# Antibody Fv substitutions against Cro-like protein

Target, Cro-like protein: MTFNVNRLKAERIAANMTQEEVAERLGKKRTWYAKKESGITNVGVDDLAAIASVLNVTDVSIFFTKNVPETQHLYKKE

Starting Fv: VH: EVQLVQSGAEVKKPGESLKISCKGSGYIFILYLIGWVRQMPGKGLEWMGMIFPVIDDTYYSEKFKVQVTISADKSISTAYLQWSSLKASDTAMYYCARDEDFFERYYAYWGQGTLVTVSS VL: DIVMTQTPLSLSVTPGQPASISCRSSQSLLNSNGKNLLHWYLQKPGQSPQLLIYEASNRFSGVPDRFSGSGSGTDFTLKISRVEAEDVGVYYCMQTLQVPYTFGQGTKVEIK

Modelled complex:
């Protein structure tokens, strides 16, 4: 699986929030959040739970892309 | 407190099916990968595979890919390891373990183990 | 698959003396973020494995400071500065750089 930082940005924009507004609600600096959204620093589980709450996202699965290794695919799905 | 509680010991015959469980508590179950590790009697640790429950994404060691099925039931915070037809060589201790974070891949928390004995 | 080779496979140590365990990988464990994805576990007799060191050199919470990890790339070392009776068990290195995750063969540590 991979975390989709572009989806994180899209959900923030859809919530009509700036990066500063999200960071402020989290008790963080805008630069801290900007690094998360750009992929420079990783979004951990606690960070994701808090950000999803601020963005009013209840289904966090939307932030992940399924990643099936080719070897597993050849043996399981062929 | 993070806890992984596994189902009890099993005594089976070759050819029987089996599904063992690992129930996670004290954390947001769906957001952490759960791995399965085999330890044959007197032997070392072998990684079997893992699942990311939120998207039902599974990864297997090629050795175990066709031997077992890894799954999860998100509604009861439980991961499973399943055989359709057990062999005597499946006799081992089986552990579940949780990653520290979905991008920090090292097993910080382990279940107590499930001993599976397969004999005629 | 990344092959993990531990040496020695068995170690008998006088209480209070240091111990050192080597782990060598068949390829570099350094990821794109500059972290070595090599971890050390202890399995005490009759118990589940427990994490000691993550990412080559970081002690996990609650692990005594007599345990230290070092190394980079393909060569890693776990050191115990003063072995105690409770340190008896089998030590494993594990890589998580790529699937499948792989363990070393284990190093059994005993008190003599």
């Amino acid at each position: 699986m991979t975390f989709n930082v572009n989806r994180l940005k899209a959900e923030r924009i859809a919530a009509n929030m700036t990066q500063e507004e999200v960071a402020e609600r989290l008790g963080k600096k805008r630069t801290w959040y900007a690094k998360k959204e750009s992929g420079i620093t990783n979004v951990g589980v606690d960070d994701l739970a808090a950000i999803a709450s601020v963005l009013n996202v209840t289904d966090v699965s939307i932030f992940f892309t399924k990643n099936v290794p080719e070897t597993q695919h050849l043996y399981k799905k062929e | 407190e993070v806890q992984l509680v596994q189902s009890g010991a099993e005594v089976k015959k070759p050819g029987e099916s089996l599904k063992i469980s690992c129930k996670g508590s004290g954390y947001i179950f769906i957001l952490y990968l759960i791995g399965w590790v085999r330890q044959m009697p007197g032997k070392g640790l072998e990684w079997m595979g893992m699942i990311f429950p939120v998207i039902d994404d599974t990864y297997y060691s090629e050795k175990f890919k066709v031997q077992v099925t890894i799954s999860a039931d998100k509604s009861i915070s439980t991961a499973y390891l399943q055989w359709s037809s057990l062999k005597a060589s499946d006799t081992a201790m089986y552990y579940c373990a949780r990653d520290e974070d979905f991008f920090e891949r090292y097993y910080a928390y382990w279940g107590q183990g499930t001993l599976v004995t397969v004999s005629s | 698959d990344i092959v993990m080779t531990q040496t020695p496979l068995s170690l008998s140590v006088t209480p209070g003396q240091p111990a050192s365990i080597s782990c060598r990988s068949s390829q570099s464990l350094l990821n794109s973020n500059g972290k070595n994805l090599l971890h050390w576990y202890l399995q005490k007799p009759g118990q589940s494995p427990q994490l000691l060191i993550y990412e080559a050199s970081n002690r996990f919470s609650g692990v005594p400071d007599r345990f230290s990890g070092s190394g980079s790339g393909t060569d890693f070392t776990l050191k115990i500065s003063r072995v105690e009776a409770e340190d008896v068990g089998v030590y494993y290195c594990m890589q998580t750089l790529q699937v499948p995750y792989t363990f070393g063969q284990g190093t059994k540590v005993e008190i003599k």

All structures and binding outcomes here were predicted by a computer model's assessment of the interface, and none was measured.

## Acidic residues of CDR-H2 and CDR-H3

The first mutant was HC D57L/D101R (HC is the heavy chain and LC the light chain, each numbered sequentially). In the starting design, which served as the reference, HC D57 hydrogen-bonded to the backbone of target M1 and N67 and lay against target K66. HC D101 rested on target G44 and V45 and hydrogen-bonded to the V45 backbone.

The calculation strongly disfavored the pair, and it was dropped. No reliable bound structure emerged. Neither new side chain can accept hydrogen bonds as aspartate does, which may explain the loss, though this mutant could not separate the two effects.

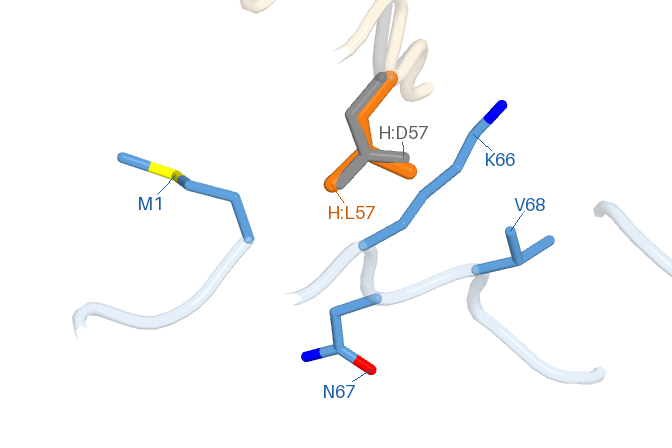
HC D57L laid onto the reference pose, with the old side chain in gray, the new one in orange and target M1, K66, N67 and V68 in blue. Throughout, dashed lines are the polar contacts of just the one model drawn; the discussion ignores those that don't recur across predictions.

HC D56I changed a residue that hydrogen-bonded to target K66 through its own backbone. The mutant came out about level in the prediction, so the reference stayed. The bond survived, although the pose shifted and HC F102 lost contact with target V43. A main-chain interaction probably depended little on the side chain attached.

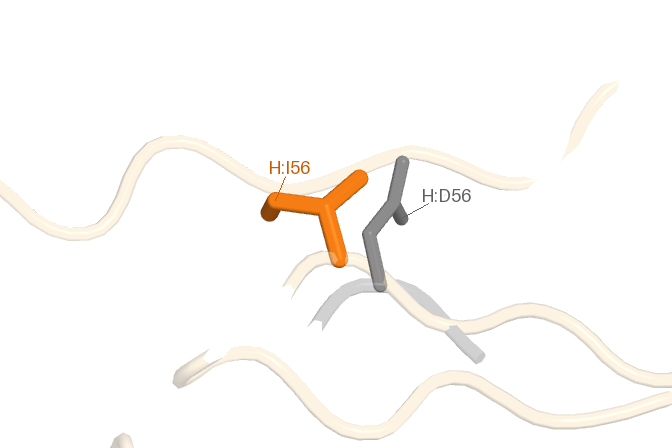
HC D56I, with no target residue near enough to be drawn.

HC D57R replaced only the aspartate that bridged the backbone of target M1 and N67 beside target K66. It was predicted to bind far more weakly and was discarded. The model could not place this Fv with confidence. Arginine likely gave up those hydrogen bonds while bringing a long, positive side chain close to a lysine.

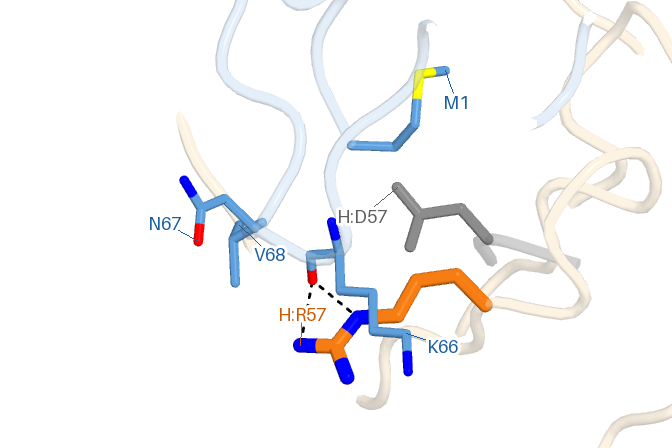
HC D57R with target M1, K66, N67 and V68.

HC E104K reversed the charge of a CDR-H3 residue that had no consistent contact with the target. This substitution was computed to be favorable, and the mutant became the reference. The lysine had no stable partner either, though HC L31 gained contact with target V60. Longer-range electrostatics or a change in loop shape may have contributed, but the contacts did not establish a cause.

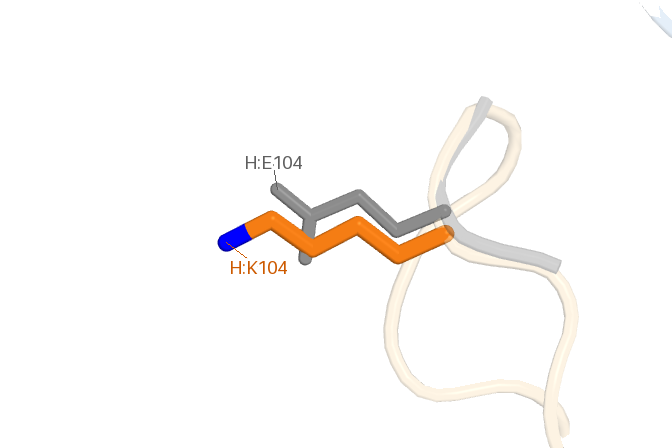
HC E104K, with no target residue within drawing distance.

## CDR-H1 and the target helices

HC L31F put an aromatic ring where leucine had nestled against target V45, V60 and F64. It came out far behind in the prediction and was not kept. No dependable pose was found. Since phenylalanine is also hydrophobic, the likely problem was its greater size and flat shape.

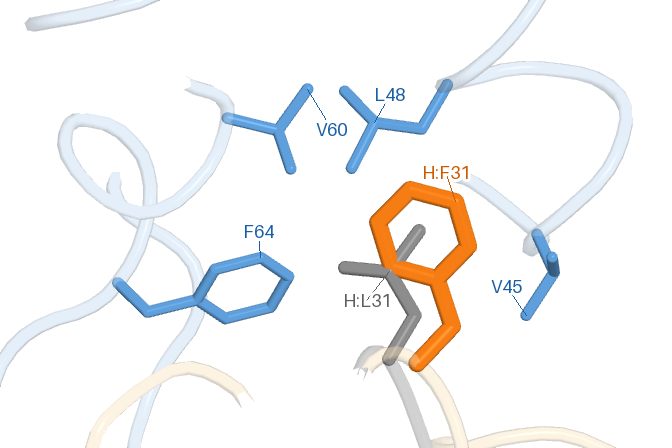
HC L31F with target V45, L48, V60 and F64.

HC L31T/LC L97W altered the same leucine on target V45, V60 and F64, together with a CDR-L3 residue that had no regular target contact. The combination was computed to be highly unfavorable, leaving the reference unchanged. The bound arrangement was again uncertain. Threonine, being shorter and polar, may have covered the hydrophobic patch poorly, although the bulky LC tryptophan could also have been responsible.

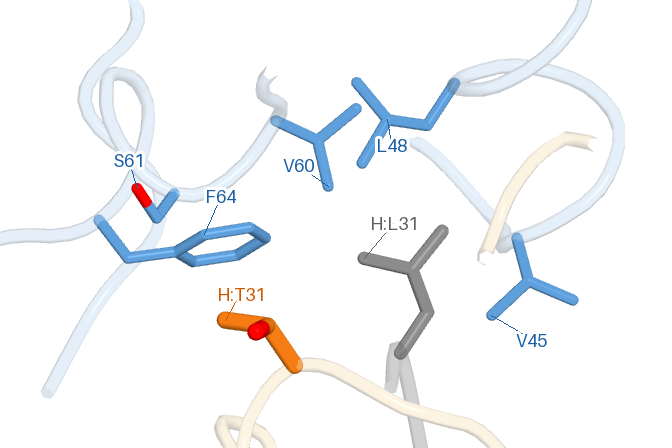
HC L31T with target V45, L48, V60, S61 and F64.

## Target loops around N42 and K66

In HC F103Y/LC N33D, the original phenylalanine lay along target N42, V43 and G44, while the CDR-L1 asparagine made no lasting contact. The mutant came out ahead in the prediction, and both substitutions entered the reference. HC Y103 met the same target residues, and LC D33 still had no steady partner. The unchanged contacts did not reveal whether the added hydroxyl, the added negative charge or both had helped.

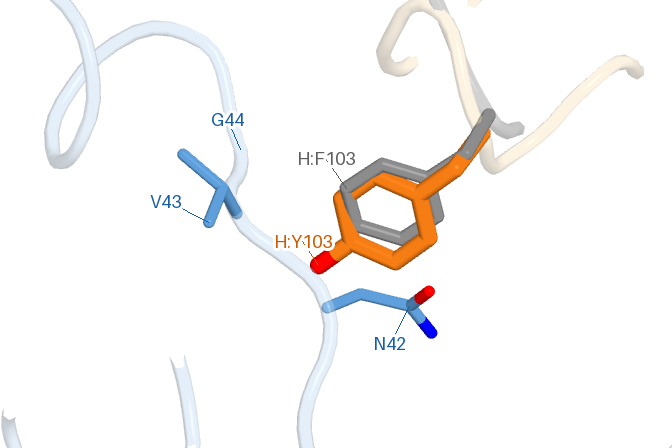
HC F103Y with target N42, V43 and G44.

HC I55V/T58S shortened two CDR-H2 side chains by a carbon each. HC I55 had touched target M1, S61, F64 and K66, whereas HC T58 had no persistent contact. This pair was heavily disfavored by the calculation and was set aside.

HC V55 reached only target M1 and S61, and HC S58 grazed target K76. The pose moved, breaking the hydrogen bonds from HC D56 to target K66 and from HC D57 to target M1, and separating HC F102 from that methionine. Isoleucine's extra reach may have held the loop in register, but neither substitution was tested alone.

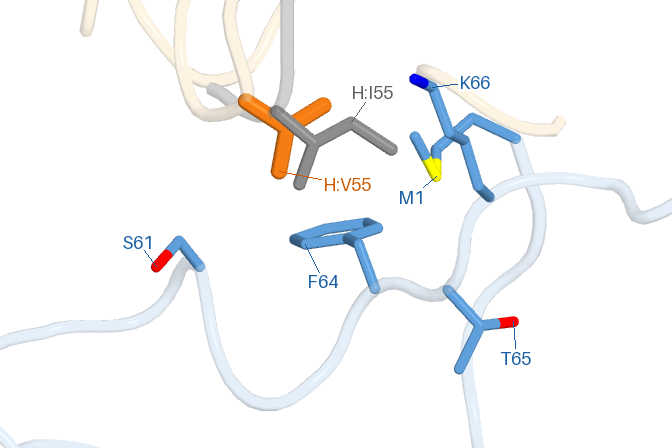
HC I55V with target M1, S61, F64, T65 and K66.

HC L33F/D99S/Y103E changed a CDR-H1 leucine that only brushed target M1, a CDR-H3 aspartate with no stable contact, and the tyrosine on target N42, V43 and G44. The triple mutant was predicted to bind more tightly and took over as the reference.

HC F33 settled against target M1, HC S99 remained without a steady partner, and HC E103 only skimmed target F3 and V43. HC F102 also gained contact with target L48. Better hydrophobic packing plausibly outweighed the lost tyrosine contacts, though no single substitution could be credited.

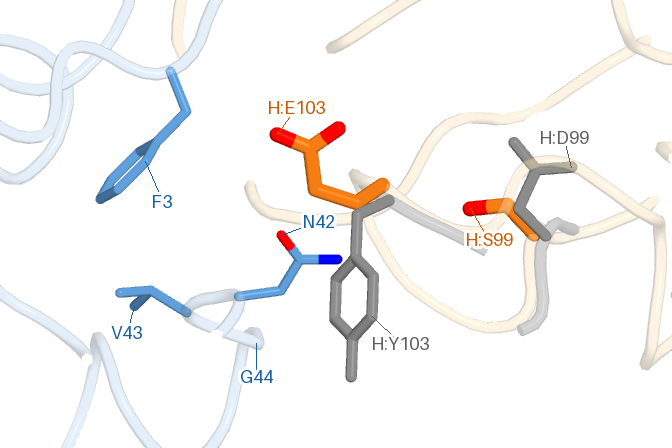
HC Y103E/D99S with target F3, N42, V43 and G44.

## The target's N-terminus and C-terminal tail

HC F52V/D57V removed both a ring that lay against target M1 and F64 and the aspartate that bonded to the backbone of target M1 and N67 beside K66. The prediction put this mutant far behind, and the reference held. It yielded no trustworthy pose. Its failure was consistent with the earlier replacements of HC D57, so the separate cost of losing the ring remained unknown.

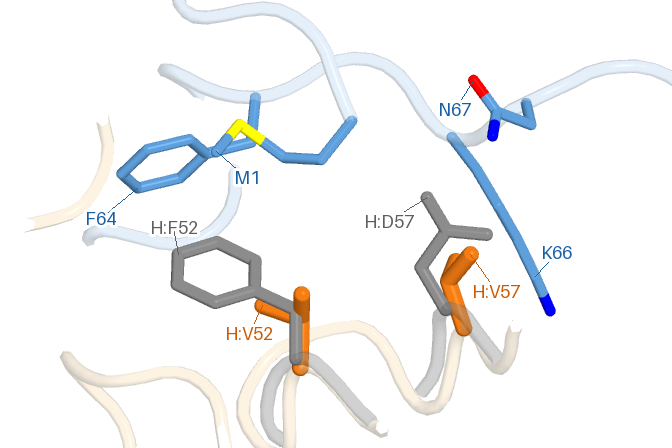
HC F52V/D57V laid onto the reference pose, with target M1, F64, K66 and N67.

HC Y59V replaced a CDR-H2 tyrosine that hydrogen-bonded to the target M1 backbone and both touched and hydrogen-bonded to target N67. It was predicted to bind more weakly and was not retained. Valine instead contacted target Y75, and HC D57 lost its bond to the target N67 backbone. The new hydrophobic contact apparently did not make up for the polar network that tyrosine had supported.

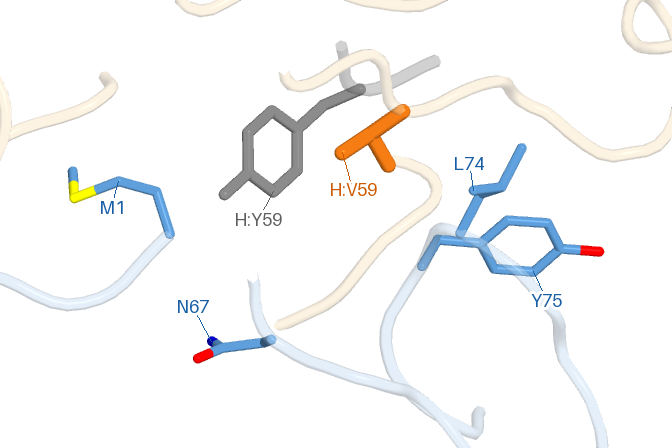
HC Y59V with target M1, N67, L74 and Y75.

HC R105I exchanged a CDR-H3 arginine that also hydrogen-bonded to the target M1 backbone. The calculation favored this mutant, making it the new reference. The pose shifted, and isoleucine rested against target L74. Nonpolar packing there may have been worth more than the arginine's bond, particularly as HC D57 and Y59 still engaged the target M1 backbone.

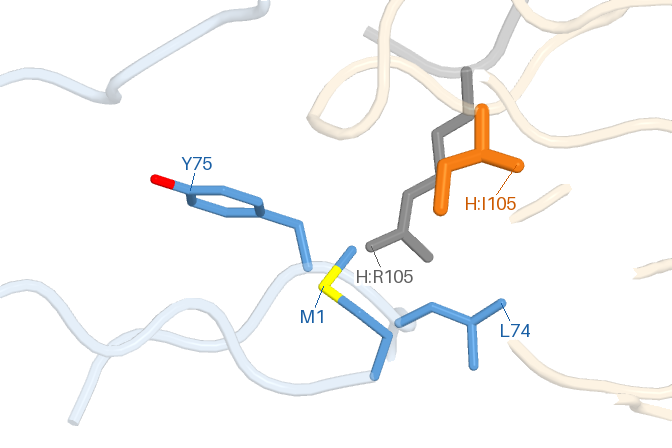
HC R105I with target M1, L74 and Y75.

HC Y59P changed the tyrosine that now leaned on target L74 while bonding to the target M1 backbone. Proline was computed to be very unfavorable, so tyrosine stayed. The new residue made no sustained contact. Elsewhere, HC L31 parted from target V60, HC D101 stopped packing against target V45, and HC F102 lost target V43. Like valine, proline lacks tyrosine's reach and hydroxyl, and its backbone constraint may explain the wider disruption.

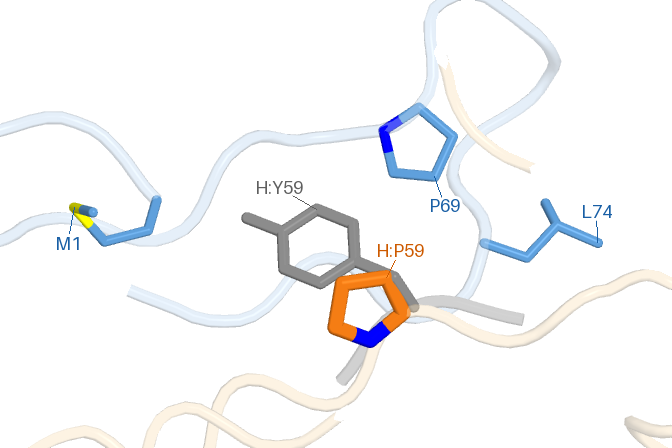
HC Y59P with target M1, P69 and L74.

## The surfaces around target V45 and L74

HC L31Y/I105W enlarged both the leucine on target V45, V60 and F64 and the isoleucine on target L74. The mutant was predicted to bind much more weakly and was rejected. The model settled on no clear complex. Tyrosine may have fitted as poorly as phenylalanine seemed to at HC 31, while the tryptophan's effect could not be isolated.

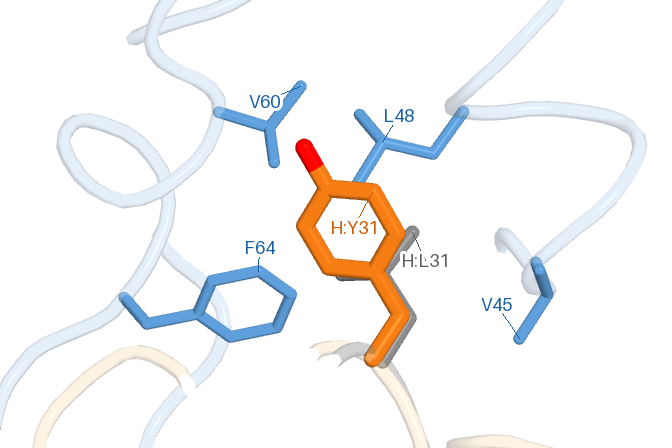
HC L31Y laid onto the reference pose, with target V45, L48, V60 and F64.

HC D101F replaced the aspartate that sat on target G44 and V45 and hydrogen-bonded to the V45 backbone. It was strongly disfavored by the calculation, and the reference stood. Phenylalanine made only glancing contact with target V45, and neighboring HC F102 lost target V43 and G44. The aspartate probably accepted a hydrogen bond from an exposed amide at the start of the target helix, helping to seat HC F102. Neither phenylalanine nor the arginine tried earlier could do that.

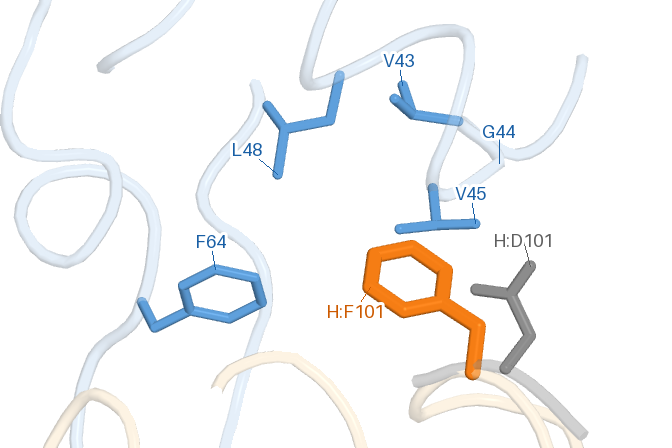
HC D101F with target V43, G44, V45, L48 and F64.

## The whole interface

The best design was the reference established by HC R105I, carrying HC L33F/D99S/F103E/E104K/R105I and LC N33D. It came out far ahead of the starting Fv in the prediction, with a confidently modelled interface.

Final Fv: VH: EVQLVQSGAEVKKPGESLKISCKGSGYIFILYFIGWVRQMPGKGLEWMGMIFPVIDDTYYSEKFKVQVTISADKSISTAYLQWSSLKASDTAMYYCARSEDFEKIYYAYWGQGTLVTVSS VL: DIVMTQTPLSLSVTPGQPASISCRSSQSLLNSDGKNLLHWYLQKPGQSPQLLIYEASNRFSGVPDRFSGSGSGTDFTLKISRVEAEDVGVYYCMQTLQVPYTFGQGTKVEIK

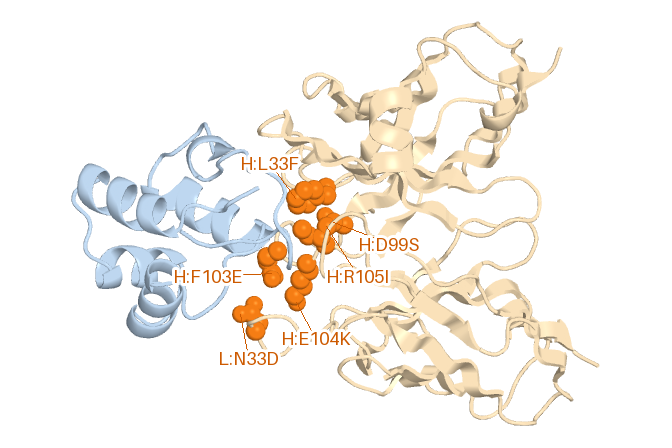
The final complex, with the target in pale blue, the Fv in pale orange and side chains that differ from the start as orange spheres.

The predictions favored a mostly hydrophobic HC surface. At its center, HC F102 spanned target M1, F3, V43, G44, V45, L48, F64 and Y75, although it was never substituted itself. Around it, the favored design had leucine at HC 31 for the target V45/V60/F64 patch, isoleucine at HC 55 reaching target F64 and K66, aromatic rings at HC 33 and 52 on target M1, and isoleucine at HC 105 on target L74. The preferences at HC 33, 52 and 55 rested only on combined substitutions. The LC's direct role was limited to Q98 against target T71.

The predictions also favored side chains that hydrogen-bonded to the target backbone: aspartate at HC 57 and tyrosine at HC 59 for target M1, and aspartate at HC 101 for target V45. They left room for change at HC 56 and 103 and preferred lysine to glutamate at HC 104. They argued against removing those polar anchors, placing proline at HC 59, putting an aromatic ring at HC 31 and, less certainly, shortening HC 31 or 55.